Client: The target is 4a-hydroxytetrahydrobiopterin dehydratase from Leptospira, with this sequence: MGSAPRLLSVEELRKELPQFWVIVNNMNEPKIQRIYNLKKYADCVSLVSDLGKLADEMDHHPEILLTYGSVKVEIFTHSLNGISNFDLEYAKSADRLFELNF

The starting minibinder is: GVEIVEIELEKGRLDLEVQVDEDGRLRIRAFFEFEEEEEEAEDNEEIIERLEEQFEEFKEQVSGQLTEEQLEELEEILEIILEIVEEYLEENQ

Co-folded model of the target and the binder:
Amino acid sequence: MGSAPRLLSVEELRKELPQFWVIVNNMNEPKIQRIYNLKKYADCVSLVSDLGKLADEMDHHPEILLTYGSVKVEIFTHSLNGISNFDLEYAKSADRLFELNF
Amino acid sequence: GVEIVEIELEKGRLDLEVQVDEDGRLRIRAFFEFEEEEEEAEDNEEIIERLEEQFEEFKEQVSGQLTEEQLEELEEILEIILEIVEEYLEENQ
């Protein structure tokens, strides 16, 4: 990954975005989101903790919503007002983290 | 093959791209666009009900083209999409 984020085209996202991540465009502010469903609240809390550590490691931070039974992750690159390779990398890493630990 | 399905809502659009790749794996990409300012707003419950109906119609439309395993994956993905839309509507009302 380079030293600065790069906007991704719809074609690149179509090709590389992991399964279960959805592109949501609200008022020309495109973001990617996924919801992780976990039966126990404590497992949701644990996932949030791991996602936070990942965000610090990448220096790229999502919004994370913790509710009973689910964790919603939403990310985009504010400085570019769009979805970048940093967002894509975060999504892929979050999925790996989820698959390995939950 | 690739099948693209557009699901129109009064306040936005959900584009689904459904593909079965060479390995027989189902690939679904979803793009949700919400443009509340340009259209008369619907009740969030009505939007969700319409989306659920359209998901059922879409599943019926493609069911003969998919294996049982692929249909289960499709149902899982559509449920996630529905949750995302529902939460989005709650946050932006």

Consultant: All the structures and binding outcomes here rest on computer predictions, with none measured in the lab.

Client: What happens with I28H and E87W in the binder?

Consultant: Predicted binding is weaker, so the start remains the baseline. I28, on the binder's third strand, makes a backbone hydrogen bond to the target's Q19, while E87, on its second helix, forms a salt bridge with the target's K72. Tryptophan cannot supply that charge, but the candidate has no reliable docked structure, and either mutation could be responsible.

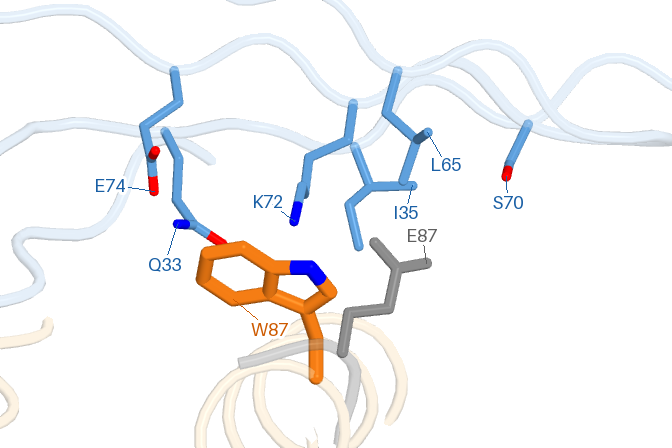
E87W is shown near the target's Q33, I35 and K72, with the old side chain gray, the new one orange and target residues blue. These views use one predicted model apiece and draw its polar contacts as dashes; a bond that most other predictions lack is treated as absent in the text.

Client: How about E37L with E87K?

Consultant: Predicted binding is essentially unchanged, and the baseline stays. The binder's loop residue E37 only grazes the target's M27, and leucine finds no consistent contact. K87 gives up the salt bridge to the target's K72 and lies against I35 instead. This suggests the bridge is dispensable, perhaps because lysine's long carbon chain offers some compensating packing.

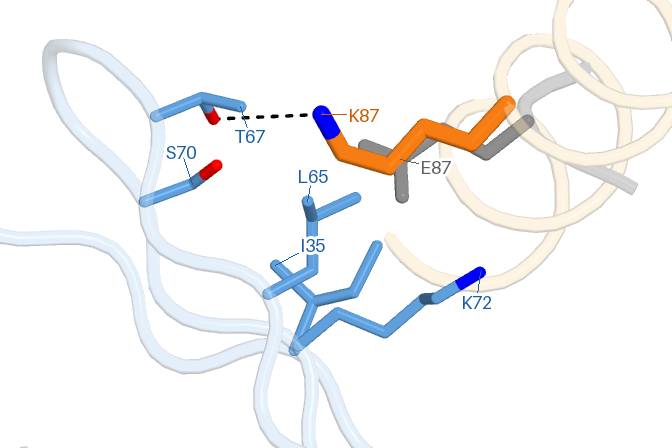
E87K is shown with the target's I35, L65 and K72.

Client: And I77T, I80A and E83G together?

Consultant: That candidate is a poorer predicted binder. In the baseline's second helix, I77 and I80 rest on the target's F20, while E83 touches I35 and hydrogen-bonds to N37. The new contacts are uncertain. All the replacements are smaller, and glycine tends to destabilize helices, so lost packing and a looser helix are both plausible causes.

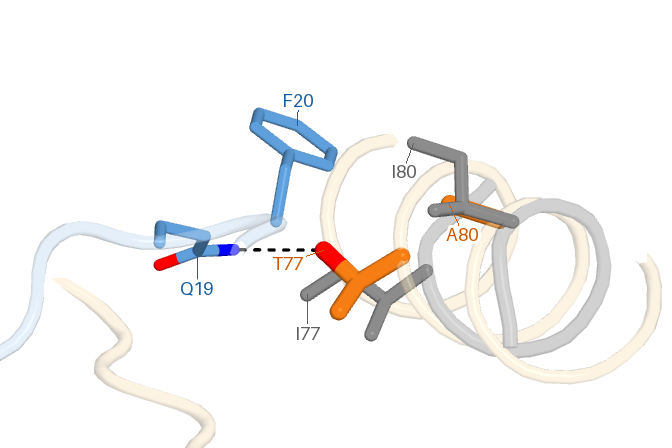
I77T and I80A are shown beside the target's Q19 and F20.

Client: What do E17Q and E33N do?

Consultant: They weaken predicted binding. E17, on the binder's second strand, lies against the target's R14 and forms a salt bridge with it, whereas the binder's E33 hardly reaches the target's N25. Neutral glutamine would forfeit the charge pairing. That is only a suspicion, since the mutations come together and the complex is not dependably modelled.

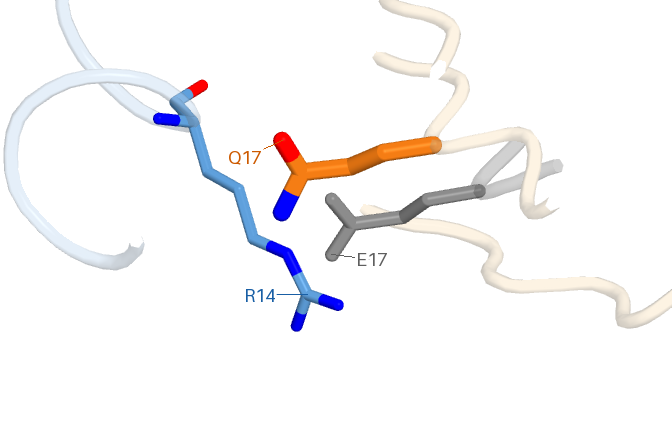
E17Q is shown next to the target's R14.

Client: What about E17D, E73D and I84M?

Consultant: Predicted binding is weaker here too, with no clear placement on the target. In the baseline, E17 reaches the target's R14, E73 hydrogen-bonds to Q19, and I84 sits against V22, Q33 and I35. Aspartate keeps the charge but shortens the reach, and methionine is more flexible than isoleucine. Any of these differences might matter.

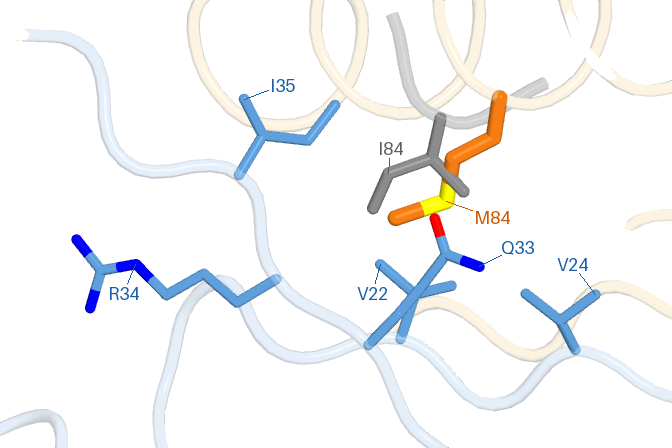
I84M is shown among the target's V22, V24, Q33 and I35.

Client: How does I77L fare alone?

Consultant: It gives a poorer predicted binder. I77 contacts the target's F20, and where leucine would sit is unresolved. The two side chains match in size and are both hydrophobic but branch differently, so I infer that shape matters beside this ring.

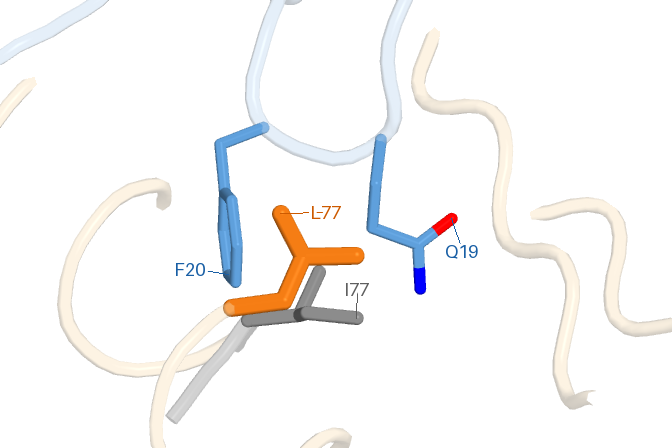
I77L is shown near the target's Q19 and F20.

Client: And R27E by itself?

Consultant: Predicted binding is weaker. R27, on the binder's third strand, only brushes the target's Q19, yet with glutamate the binder has no trustworthy position. The contacts don't explain this. Reversing a charge in an already acidic binder could have indirect effects.

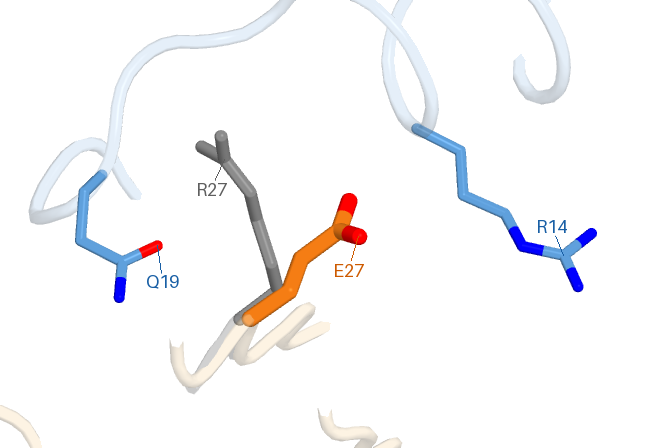
R27E is shown near the target's R14 and Q19, with the variant overlaid on the earlier design's pose.

Client: What comes of A30K, E76D and Y88F?

Consultant: The result is a poorer predicted binder whose docking is uncertain. The baseline's A30 touches the target's V22 and pairs its backbone with I23. E76 leans on the target's F20, and Y88 contacts V24 and N26, hydrogen-bonding to the latter. Lysine might crowd the paired strands, aspartate has less reach, and phenylalanine lacks tyrosine's hydroxyl, but their effects can't be separated.

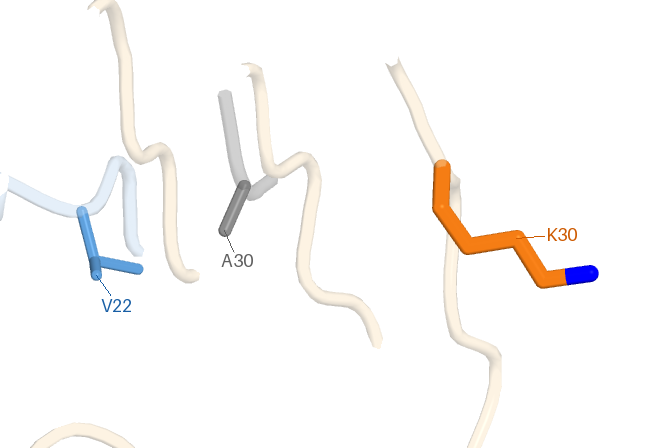
A30K is shown beside the target's V22, with the variant superimposed on the earlier design's pose.

Client: How do I28Y and F31V compare with the baseline?

Consultant: With them, predicted binding is weaker. I28 bonds through its backbone to the target's Q19, and F31 covers V10, R14 and I23. The replacements can't be placed with confidence. Valine may cover too little of that patch, or a ring may fit badly at binder position 28, where histidine also appears in a poorer candidate.

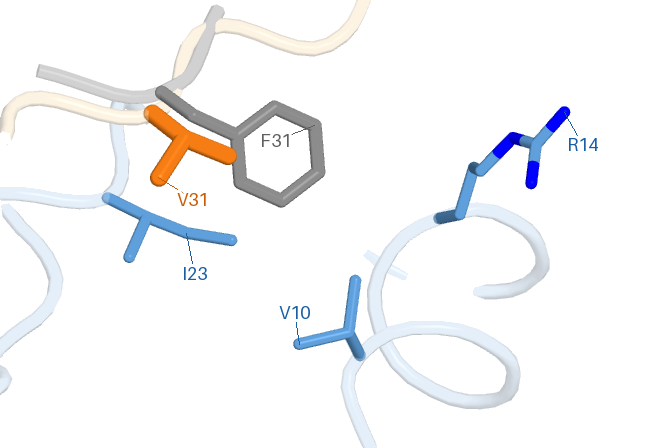
F31V is shown with the target's V10, R14 and I23, with the variant set onto the earlier design's pose.

Client: What about E83F, E87S and E91M?

Consultant: This is a poorer predicted binder, without a well-defined complex. Along the binder's second helix, E83 hydrogen-bonds to the target's N37, and E87 and E91 both pair with K72. The replacements can make no salt bridges, and phenylalanine has no polar group for N37. Losing these together may cost more than losing E87's bridge, which appears tolerable.

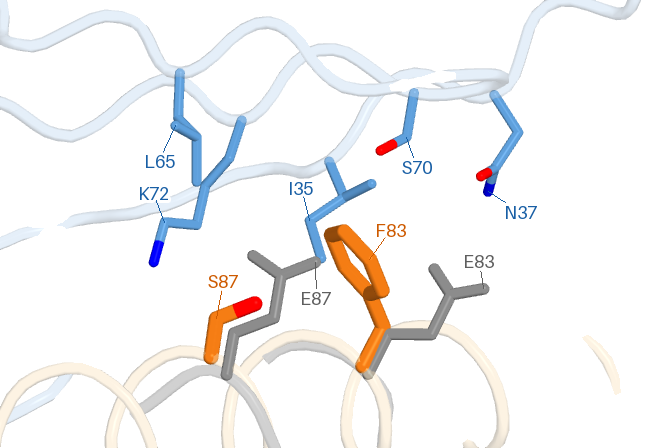
E83F and E87S are shown near the target's I35, N37 and K72, with the variant overlaid on the earlier design's pose.

Client: And L26I, E76K and I80V?

Consultant: Predicted binding comes out weaker, so the start is still the baseline. Its L26 has only marginal contact with the target's Q19, while E76 and I80 both press on F20. A reversed charge and a smaller side chain could disturb the packing around that ring, though the candidate's structure is too uncertain to tell.

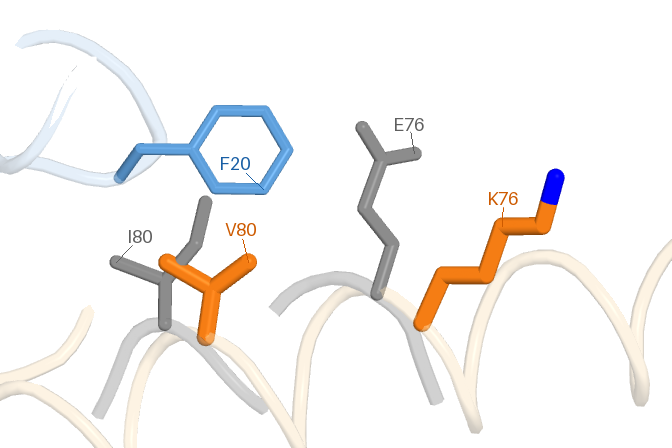
I80V and E76K are shown around the target's F20.

Client: What happens with I28M and F32I?

Consultant: Predicted binding is much stronger, and this becomes the baseline. Both lie on the binder's third strand. M28 packs against the target's Q19, where I28 offered a backbone hydrogen bond. I32 keeps F32's backbone bonds to the target's I23 and N25 and its contact with V24, and adds V22. Isoleucine favors strands and plausibly fits these valines well, though neither mutation can take sole credit.

Elsewhere, the binder's F34 gains contact with the target's V24, and R29 shifts its hydrogen bonding from R14 toward P18 and packs on L17. The binder's I84 loses touch with I35, and Y88 loses its bond to N26.

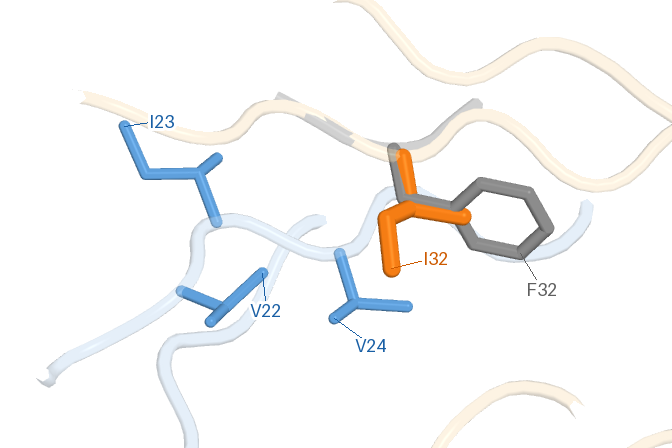
F32I is shown against the target's V22, I23 and V24.

Client: What does R29F do on that baseline?

Consultant: It makes a better predicted binder and is carried forward. R29 touches the target's L17 and hydrogen-bonds to the backbone of L17 and P18. Phenylalanine instead nestles against V10, L13 and R14 on the target's helix and I23 on its strand. Covering this largely hydrophobic patch seems to be worth more than the lost hydrogen bonds. The binder's M28 also gains contact with the target's F20, while I32 loses V24.

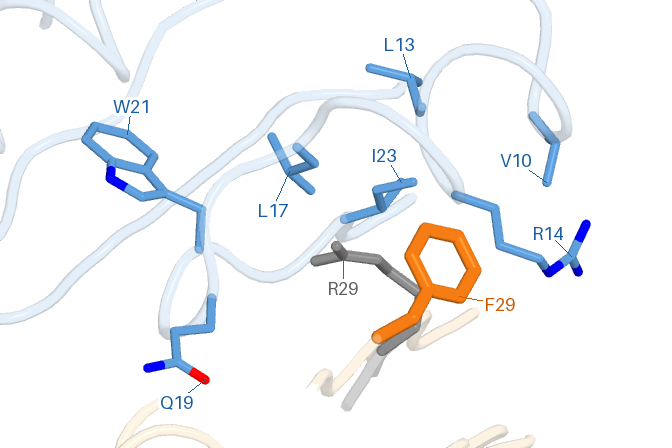
R29F is shown among the target's V10, L13, R14, L17 and I23.

Client: How about L26H, R27H and F31Q?

Consultant: Predicted binding is weaker, and they are not kept. H26 hydrogen-bonds to the target's Q19, which leucine scarcely touches, and H27 bonds to the backbone of R14 where arginine bonds to that of K15. Q31 retains F31's contact with the target's I23 but not N25, and the binder's M28 comes away from F20. Polar glutamine may suit I23 poorly, and the added hydrogen bond is not enough to rescue the combination.

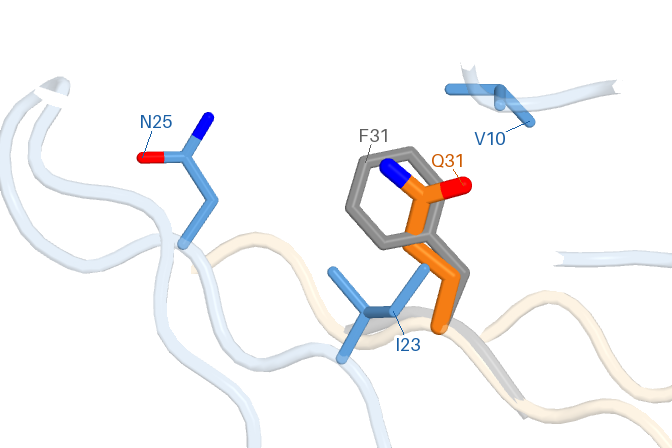
F31Q is shown near the target's V10, I23 and N25.

Client: And F31I, I77Y and E83Q?

Consultant: Predicted binding is stronger, making this the new baseline. I31 contacts the target's I23 but not N25, as glutamine does, though with a nonpolar side chain. Y77 keeps the contact with the target's F20 and extends to V22, perhaps bridging what isoleucine cannot. Q83 stays on the target's I35 and hydrogen-bonds to N37, a bond E83 has lost by this stage.

The binder's F34 also gains a backbone bond with the target's M27, while A30 loses contact with V22 and E76 loses a salt bridge to R34. The gain belongs to the set as a whole.

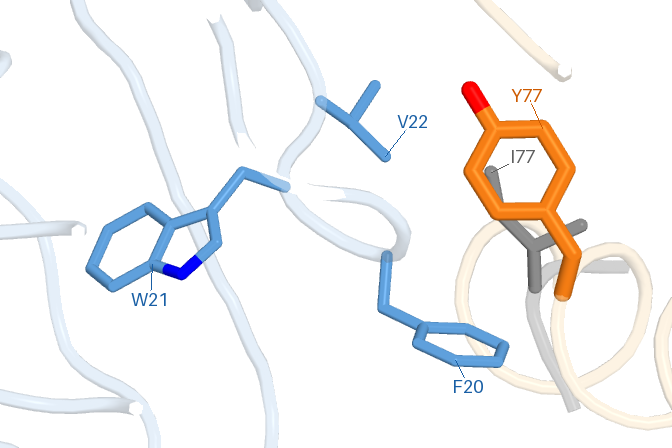
I77Y is shown beside the target's F20, W21 and V22.

Client: What about A30N, E33D and E73R?

Consultant: That is a far poorer predicted binder, with no credible docked arrangement. In the baseline, A30 pairs its backbone with the target's I23, E33 skims N25, and E73 rests on F20. Asparagine and aspartate are poor strand formers and may disrupt the pairing, while arginine reverses a charge beside F20. Which matters most is unknown.

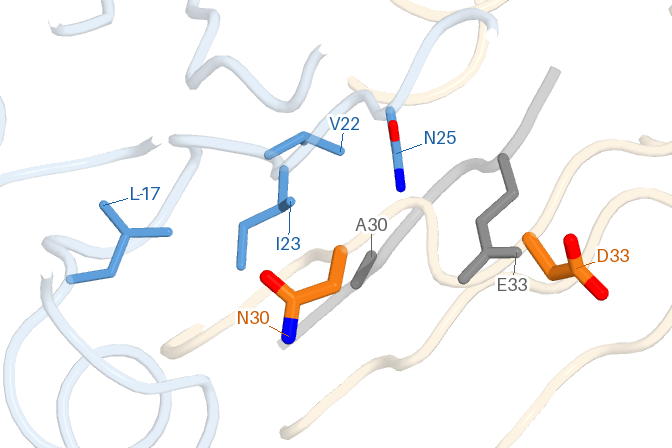
A30N and E33D are shown near the target's V22, I23 and N25, with the variant superimposed on the earlier design's pose.

Client: Which design is best overall?

Consultant: The one carrying I28M, R29F, F31I, F32I, I77Y and E83Q. It is a much better predicted binder than the start, with a confidently modelled interface. Its sequence is: GVEIVEIELEKGRLDLEVQVDEDGRLRMFAIIEFEEEEEEAEDNEEIIERLEEQFEEFKEQVSGQLTEEQLEELEEYLEIILQIVEEYLEENQ

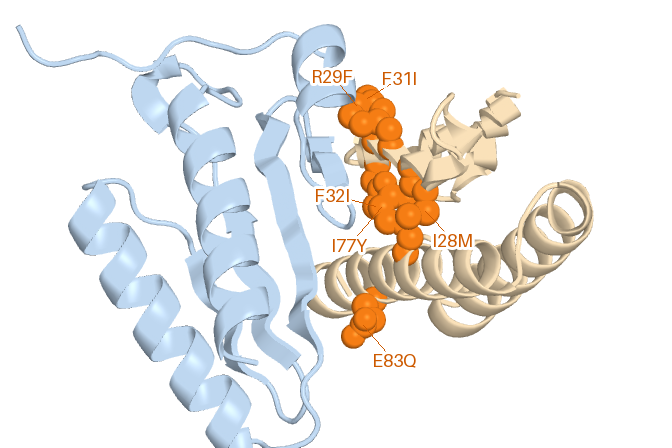
The final complex is shown with the target pale blue, the binder pale orange and side chains that differ from the start as orange spheres.

Client: So what does this target want from a binder?

Consultant: The predictions favor a strand whose backbone, at binder positions 30, 32 and 34, pairs with the target's I23, N25 and M27, flanked by hydrophobic side chains. The clearest individual gain is phenylalanine at 29, against the target's V10, L13, R14 and I23. With support only from combinations, they also favor methionine at 28 beside F20, isoleucine at 31 on I23 and isoleucine at 32 on V22.

On the binder's helix, the best design covers the target's F20 and V22 with Y77, I80 and I84, and offers Q83 to N37. It keeps E17 paired with the target's R14, while the charge at binder position 87 looks negotiable.

I77L and R27E each weaken predicted binding in the starting design. More tentatively, the predictions argue against shrinking the side chains around the target's F20, removing several polar contacts at once, or putting polar residues at binder positions 30 and 31.